# Reading an antibody interface with a PriB/PriC domain protein, swap by swap

A lone tyrosine supplies the only aromatic ring in a mostly helical site on our target, a primosomal replication protein PriB/PriC domain protein from Enterobacterales. The binder is an antibody Fv. Every structure here is modelled, and every effect on binding is predicted from those models rather than measured.

Target sequence: MSQTQRAILQALYDDYVQAEHAVLKGRSITLNGQSMTMENLAEIRKGREQLARQLQDLTGRRPLYRTARFS

Starting Fv: VH: QVQLVQSGSELKKPGASVKVSCKASGYLSTRSAINWVRQAPGQGLEWMGWILVRNSHPTYAQGFTGRFVFSLDTSVSTAYLQISSLKAEDTAVYYCARGTIYLSGGSYHHTPLDVWGQGTTVTVSS VL: DIQMTQSPSTLSASVGDRVTITCRASQSISSYLAWYQQKPGKAPKLLIYKASSLESGVPSRFSGSGSGTEFTLTISSLQPDDFATYYCQQYISLPFTFGQGTKLEIK

Folding the sequences together gives this model.
């Protein structure tokens, strides 16, 4: 179960990092089924930080960003 | 609009292997998971596990940690279920189905299975 | 693991009847319950999610209720197209689990 929880949290974390990068470059991106822009940067950062803390609690390590696609 | 199209029915002998494909058409978000669900003849639905699209990480339900392998080929938007050392008890319809995960209130949550493949019948007989 | 138990296993009813199918979870699943309809030879189809929310395109005669451990699916006026097998499923946590199914038959 902890490997599954880690995989889920890591997948979400990677999505939040990608969204943060996109909006900082002036783009919009879909996150959690919602369109996100620079106006949402604080919400995106909050989610990323929450996921980072949960990953640290589970693994004892700071998470690394990883890009993957299925499209 | 996402559709899942599965490979055709298979007739196999005990001891053989089978690889069922599940091709996604349309957009699958990186928050998606491809679930595999088994239905033996005249029986109910049984969750076998899933594979996360973002990182290709499989999770298997208890009872499916041995001869069953989930994989993804992102270049063709296709998930696979491979069953090795087939037994008569593996005779069933196998479905792929899409769900997603999302963050809300500091916790992650699952969605129900809103998109289903048409099913693939695997028949194992001597 | 969370066990899901449906009742009845088989239900005989006539067109126009009001029918109710129940689903019990072995521990609280809050409202993370889905109902699926399956016709012979077809994939399951999502009807209800989050215990009571109607999936797009599903007729309004279908409704769901409940939270915690007890849930119901109601068809207010049974139509010929509704004779099928119905499954509940919890999706609060892995492993996802289904009820054993309720076969709704014409009387």

Binder residues carry HC (heavy chain) or LC (light chain), and unprefixed residues belong to the target. Numbering runs sequentially along each chain. Each variant is compared with its parent, the best design so far.

## HC T30S + L103F

Is HC T30S + L103F a help, a hindrance, or neither for binding?

Prediction: A help.

HC L103 lies against Y16, G47 and L51. Phenylalanine keeps these and reaches Q50 and Q54, although its backbone hydrogen bond to N32 goes and HC Y108 leaves L12. HC S30 bonds to D15 as threonine does. The broader ring plausibly fills the space between the helices better, but neither swap is tested alone. Both carry forward.

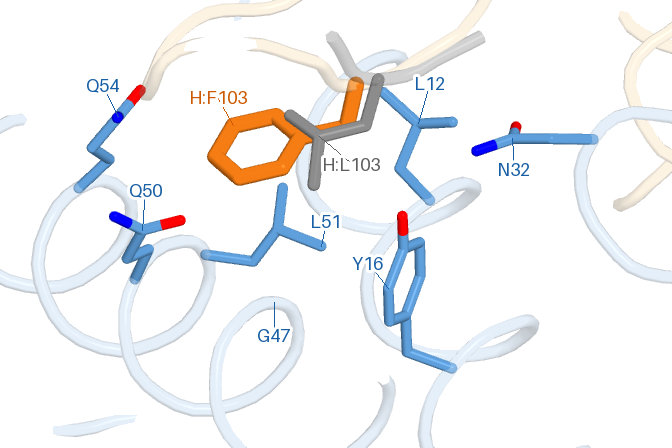
HC L103F near Y16, Q50, L51 and Q54, with the old side chain gray, the new one orange and target residues blue. Only one of the repeated predictions is pictured each time, with dashes for its possible hydrogen bonds; the text goes by what most predictions agree on, which may be fewer bonds.

## HC R31W + T59Y + G106N

Does HC R31W + T59Y + G106N make a better, worse or equivalent binder?

Prediction: A far worse binder.

HC W31 meets I8, A11 and L12 but gives up arginine's salt bridge to D15, and HC S30 loses D15 too. HC Y59 touches T4 without threonine's hydrogen bond, while HC N106 adds a bond to Q50. HC L52 leaves A7 and I8. These losses probably outweigh the new contacts, and the parent stays.

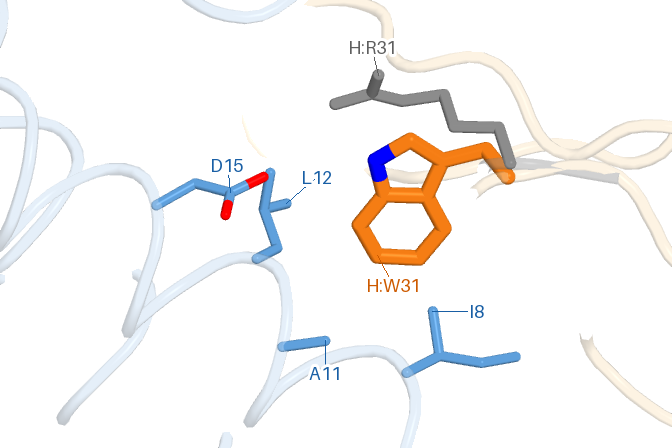
HC R31W near I8, A11, L12 and D15, with the old binder laid onto the new pose.

## HC H57K + S107Y

Would you estimate that HC H57K + S107Y strengthens, weakens or preserves binding?

Prediction: Weakens it greatly, by this estimate.

HC H57 rests on A7, whereas lysine finds no lasting partner. HC S107 only grazes Q54, but tyrosine meets Q34 and M36 as the antibody docks differently. Either swap could drive that move, and neither is kept.

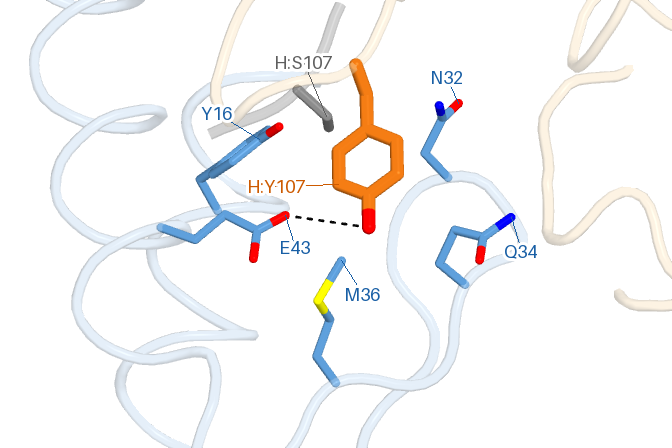
HC S107Y near Q34 and M36, with the old binder laid onto the new pose.

## HC S30T + R31T + I101V

What is your verdict on HC S30T + R31T + I101V: help, hindrance or neither?

Prediction: A large hindrance.

The variant cannot be placed reliably, so only the parent's contacts guide us. There, HC S30 and HC R31 engage D15, while HC I101 covers I8 and L12. Removing a positive charge and shortening a hydrophobic side chain may undermine both patches.

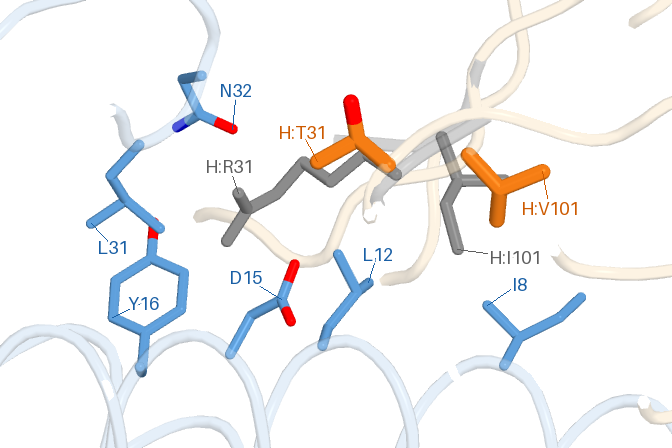
HC R31T + I101V laid onto the parent's pose, near I8, L12, D15 and N32.

## HC S30R + F103N

How would you rate HC S30R + F103N: better binder, worse or equivalent?

Prediction: A much worse binder.

No dependable docking emerges. Small, polar asparagine seems a poor substitute for the HC F103 ring against Y16 and L51. Arginine might also crowd the spot where HC S30 bonds to D15, despite its complementary charge.

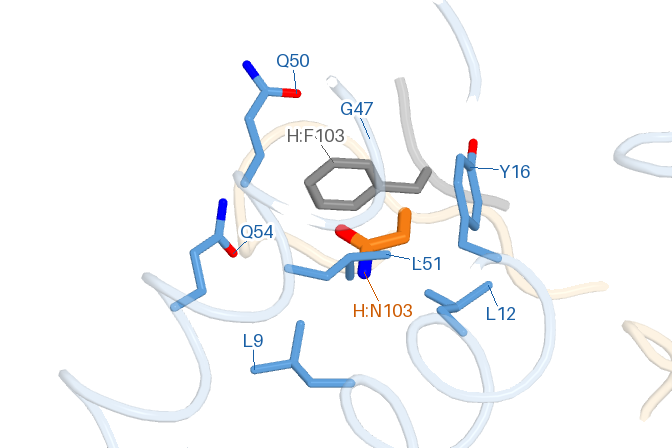
HC F103N laid onto the parent's pose, near Y16, Q50 and L51.

## HC R54Y + F103T

Does HC R54Y + F103T strengthen, weaken or preserve binding?

Prediction: Weakens it sharply.

HC Y54 hydrogen-bonds to D14 but forfeits arginine's salt bridge to D15 and bond to Q18. HC T103 touches L12 and bonds to Y16 and N32, yet abandons G47, Q50, L51 and Q54. The new hydrogen bonds apparently cannot repay the lost charge pairing and burial.

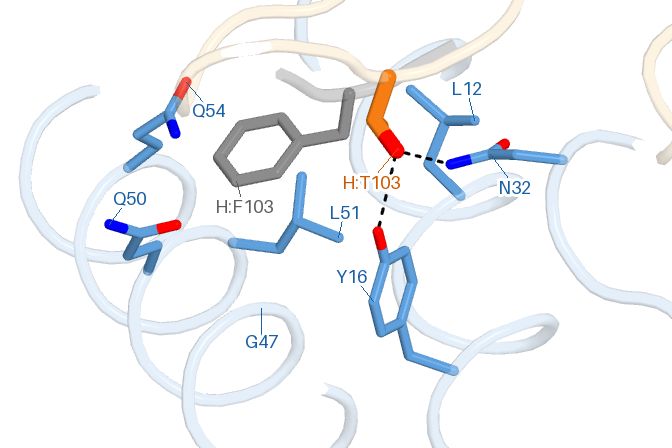
HC F103T near L12, Y16, N32 and L51.

## HC S30T + H57Y

Would HC S30T + H57Y help binding, hinder it, or neither?

Prediction: Neither, really.

HC T30 keeps the hydrogen bond to D15. HC Y57 retains histidine's contact with A7 and extends to Q3, while HC Y108 regains L12. The extra contacts bring no clear predicted benefit, so the parent stays.

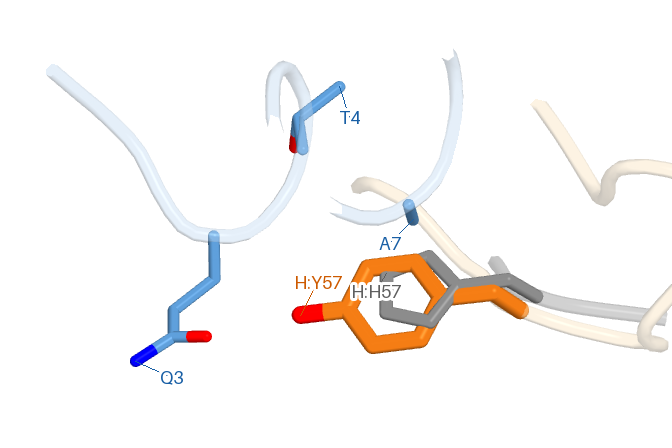
HC H57Y near Q3, T4 and A7.

## HC L52P + G106R

Is the binder better, worse or equivalent with HC L52P + G106R?

Prediction: Far worse.

In the parent, HC L52 covers A7 and I8, and the HC G106 backbone bonds to Q54. Neither replacement holds a steady contact, and the antibody sits differently. Introducing proline and removing glycine both restrict the backbone, which may reshape these loops.

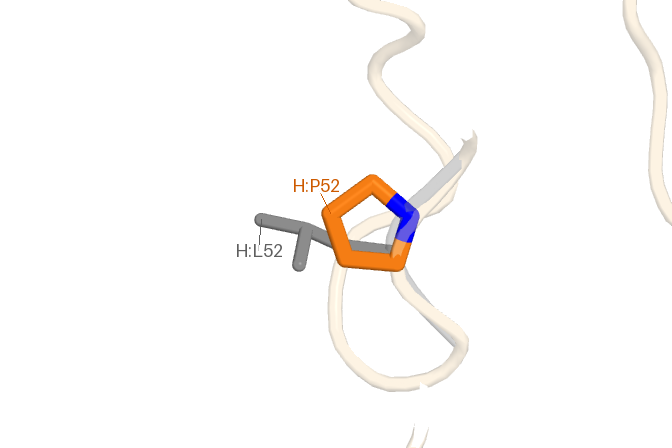
HC L52P, with the old binder laid onto the new pose and no target residue near enough to draw.

## HC S30T + R31Q + R54K

What is your estimate for HC S30T + R31Q + R54K: is binding strengthened, weakened or preserved?

Prediction: Strengthened, by this estimate.

HC Q31 trades arginine's D15 salt bridge and its packing against L12, L31 and N32 for hydrogen bonds to the side chain and backbone of N32. HC K54 preserves its position's D15 salt bridge and Q18 bond, and now also lies against D15. HC T30 still bonds to D15, and HC Y108 recovers L12.

One positive partner may be enough for D15, leaving glutamine free to pair with the amide of N32. All three swaps enter the new parent and share the credit.

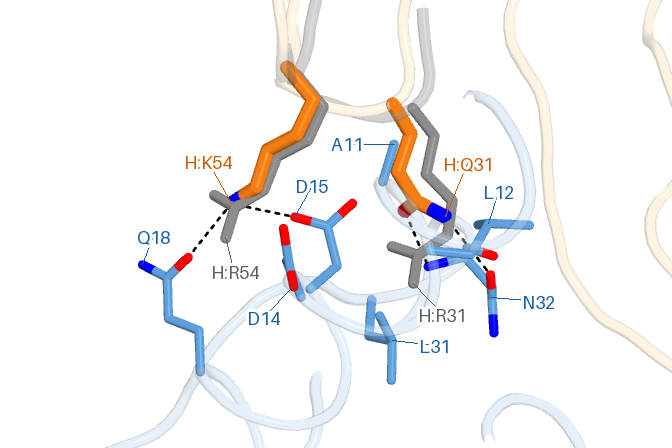
HC R54K + R31Q near D14, D15, Q18 and N32.

## HC I101H + F103M

Do you judge HC I101H + F103M a help, a hindrance, or neither?

Prediction: A major hindrance.

The parent's HC I101 touches L12, while HC F103 spans L12, Y16, G47, Q50 and L51. The variant's placement is too uncertain to read. Histidine brings polarity to a greasy patch and methionine replaces a rigid ring with a flexible chain, so either could loosen the fit.

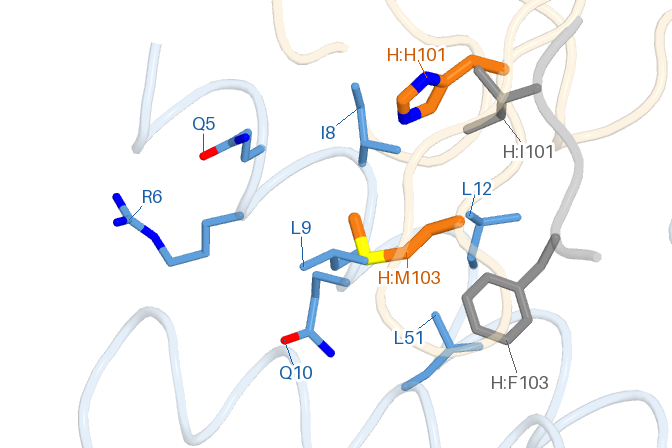
HC F103M + I101H laid onto the parent's pose, near I8, L9, L12 and L51.

## HC Q31N + F103Q

Does HC Q31N + F103Q give a better binder, a worse one, or an equivalent?

Prediction: A much worse one.

There is no trustworthy complex to inspect. Asparagine is one carbon shorter than HC Q31 and may fall short of N32, while HC Q103 would put a polar amide where the ring meets L12 and L51.

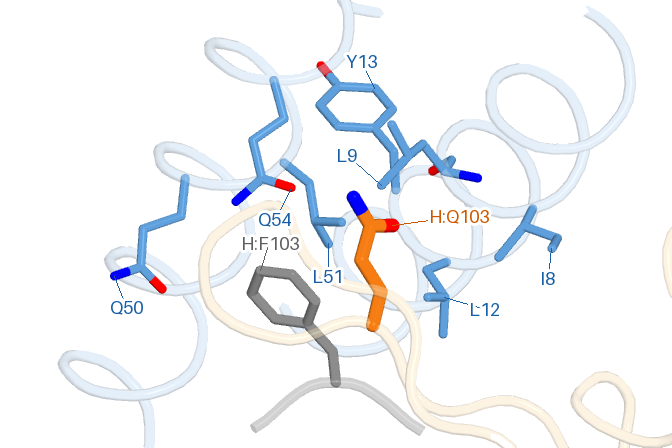
HC F103Q laid onto the parent's pose, near L12, Q50 and L51.

## HC T59Y + F103M

Should HC T59Y + F103M strengthen, weaken or preserve binding?

Prediction: Weaken it substantially.

The binding geometry is unresolved. HC T59Y may cost the hydrogen bond to T4, as it does earlier, and methionine lacks the flat face of HC F103. Both swaps have now appeared in two poor variants, though never alone.

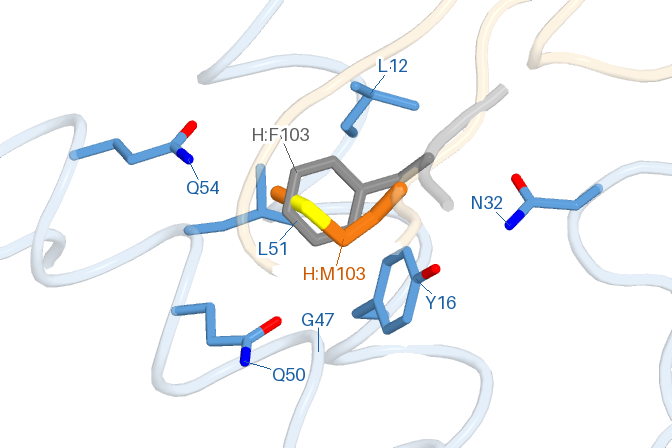
HC F103M near L12, Y16 and L51.

## HC I101L + Y108P

Help, hindrance or neither: where does HC I101L + Y108P fall?

Prediction: A severe hindrance.

HC Y108 covers I8, L9 and L12 in the parent. Proline would remove that cover and could bend the loop, while leucine alters the shape HC I101 presents to L12. With no convincing pose, these remain inferences.

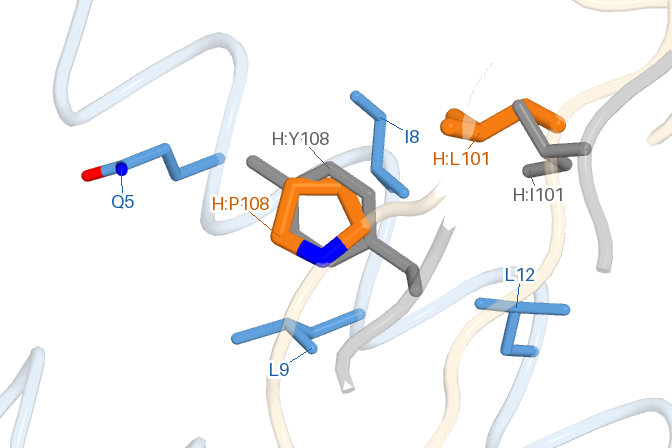
HC Y108P + I101L laid onto the parent's pose, near Q5, I8, L9 and L12.

## HC T30F + HC N55T + LC P95G

How do you evaluate HC T30F + HC N55T + LC P95G: better, worse or equivalent?

Prediction: A far worse binder.

HC F30 merely brushes D15 and Q18, lacking the hydroxyl that bonds to D15. HC T55 touches A11 in place of asparagine's bond to the A7 backbone. LC G95 loses proline's faint contact with M1 and may loosen its loop. The pose shifts, possibly because those hydrogen bonds help align it.

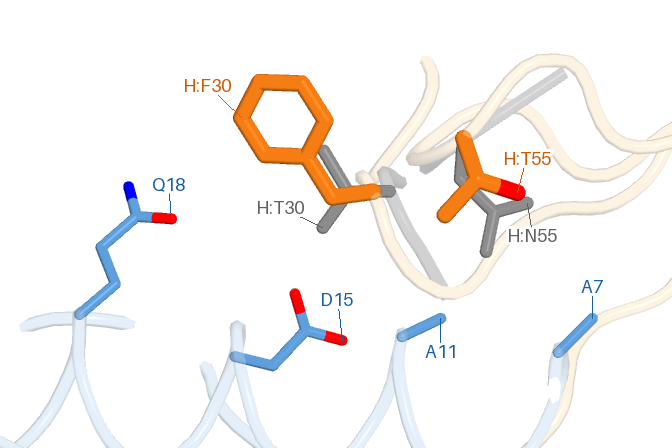
HC T30F + N55T near A7, A11, D15 and Q18.

## HC H57Y + H110F

By your best estimate, does HC H57Y + H110F strengthen, weaken or preserve binding?

Prediction: Strengthens it.

HC H110 hardly reaches I8, whereas phenylalanine settles against it. HC Y57 adds Q3 to its A7 contact, although HC I101 loses L12. Since HC H57Y appears earlier in a neutral variant, better hydrophobic cover of I8 is the likelier explanation, but that variant has a different parent and partner swap. Both swaps are kept.

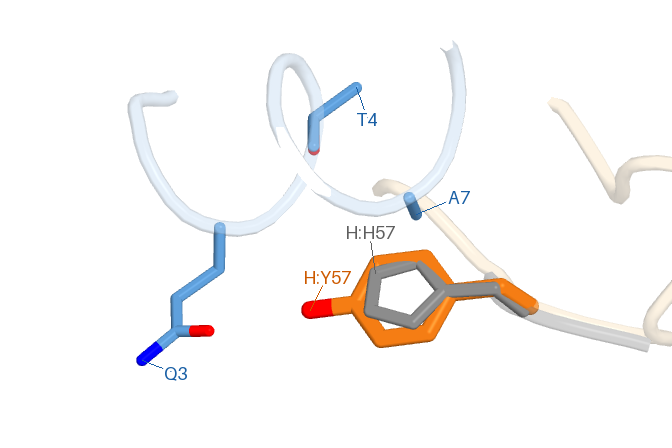
HC H57Y beside Q3, T4 and A7.

## What this target wants from a binder

The best design carries HC R31Q + R54K + H57Y + L103F + H110F. It is predicted to bind far better than the start, with a confidently modelled interface.

Final Fv: VH: QVQLVQSGSELKKPGASVKVSCKASGYLSTQSAINWVRQAPGQGLEWMGWILVKNSYPTYAQGFTGRFVFSLDTSVSTAYLQISSLKAEDTAVYYCARGTIYFSGGSYHFTPLDVWGQGTTVTVSS VL: DIQMTQSPSTLSASVGDRVTITCRASQSISSYLAWYQQKPGKAPKLLIYKASSLESGVPSRFSGSGSGTEFTLTISSLQPDDFATYYCQQYISLPFTFGQGTKLEIK

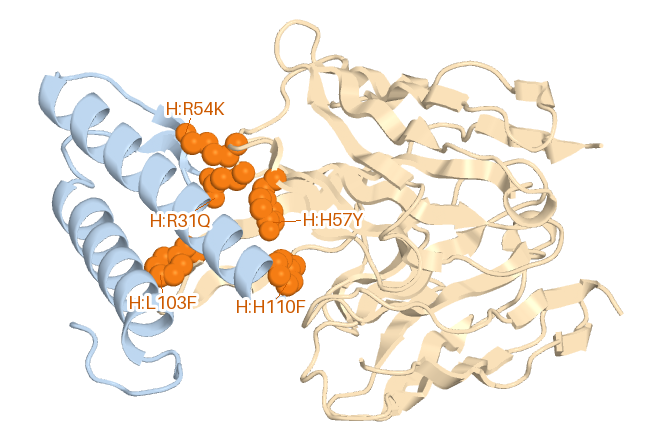
The final complex, with the target pale blue, the binder pale orange and side chains that differ from the start as orange spheres.

The predictions favor a heavy-chain interface built around hydrophobic cover: HC F103 against L12, Y16 and L51, and HC W50, HC L52, HC I101, HC Y108 and HC F110 around I8. A ring at HC 57, histidine or tyrosine, suits A7.

Around that core, they favor well-matched polar partners: a small hydroxyl at HC 30 and a positive charge at HC 54 for D15, and glutamine at HC 31 for N32. HC N55, HC T59 and the HC G106 backbone supply hydrogen bonds to A7, T4 and Q54, respectively.

They disfavor nonaromatic replacements for HC F103, proline at HC 52 or HC 108, and bulky residues at HC 30 or HC 59. Because every variant combines swaps, each of these preferences remains an inference.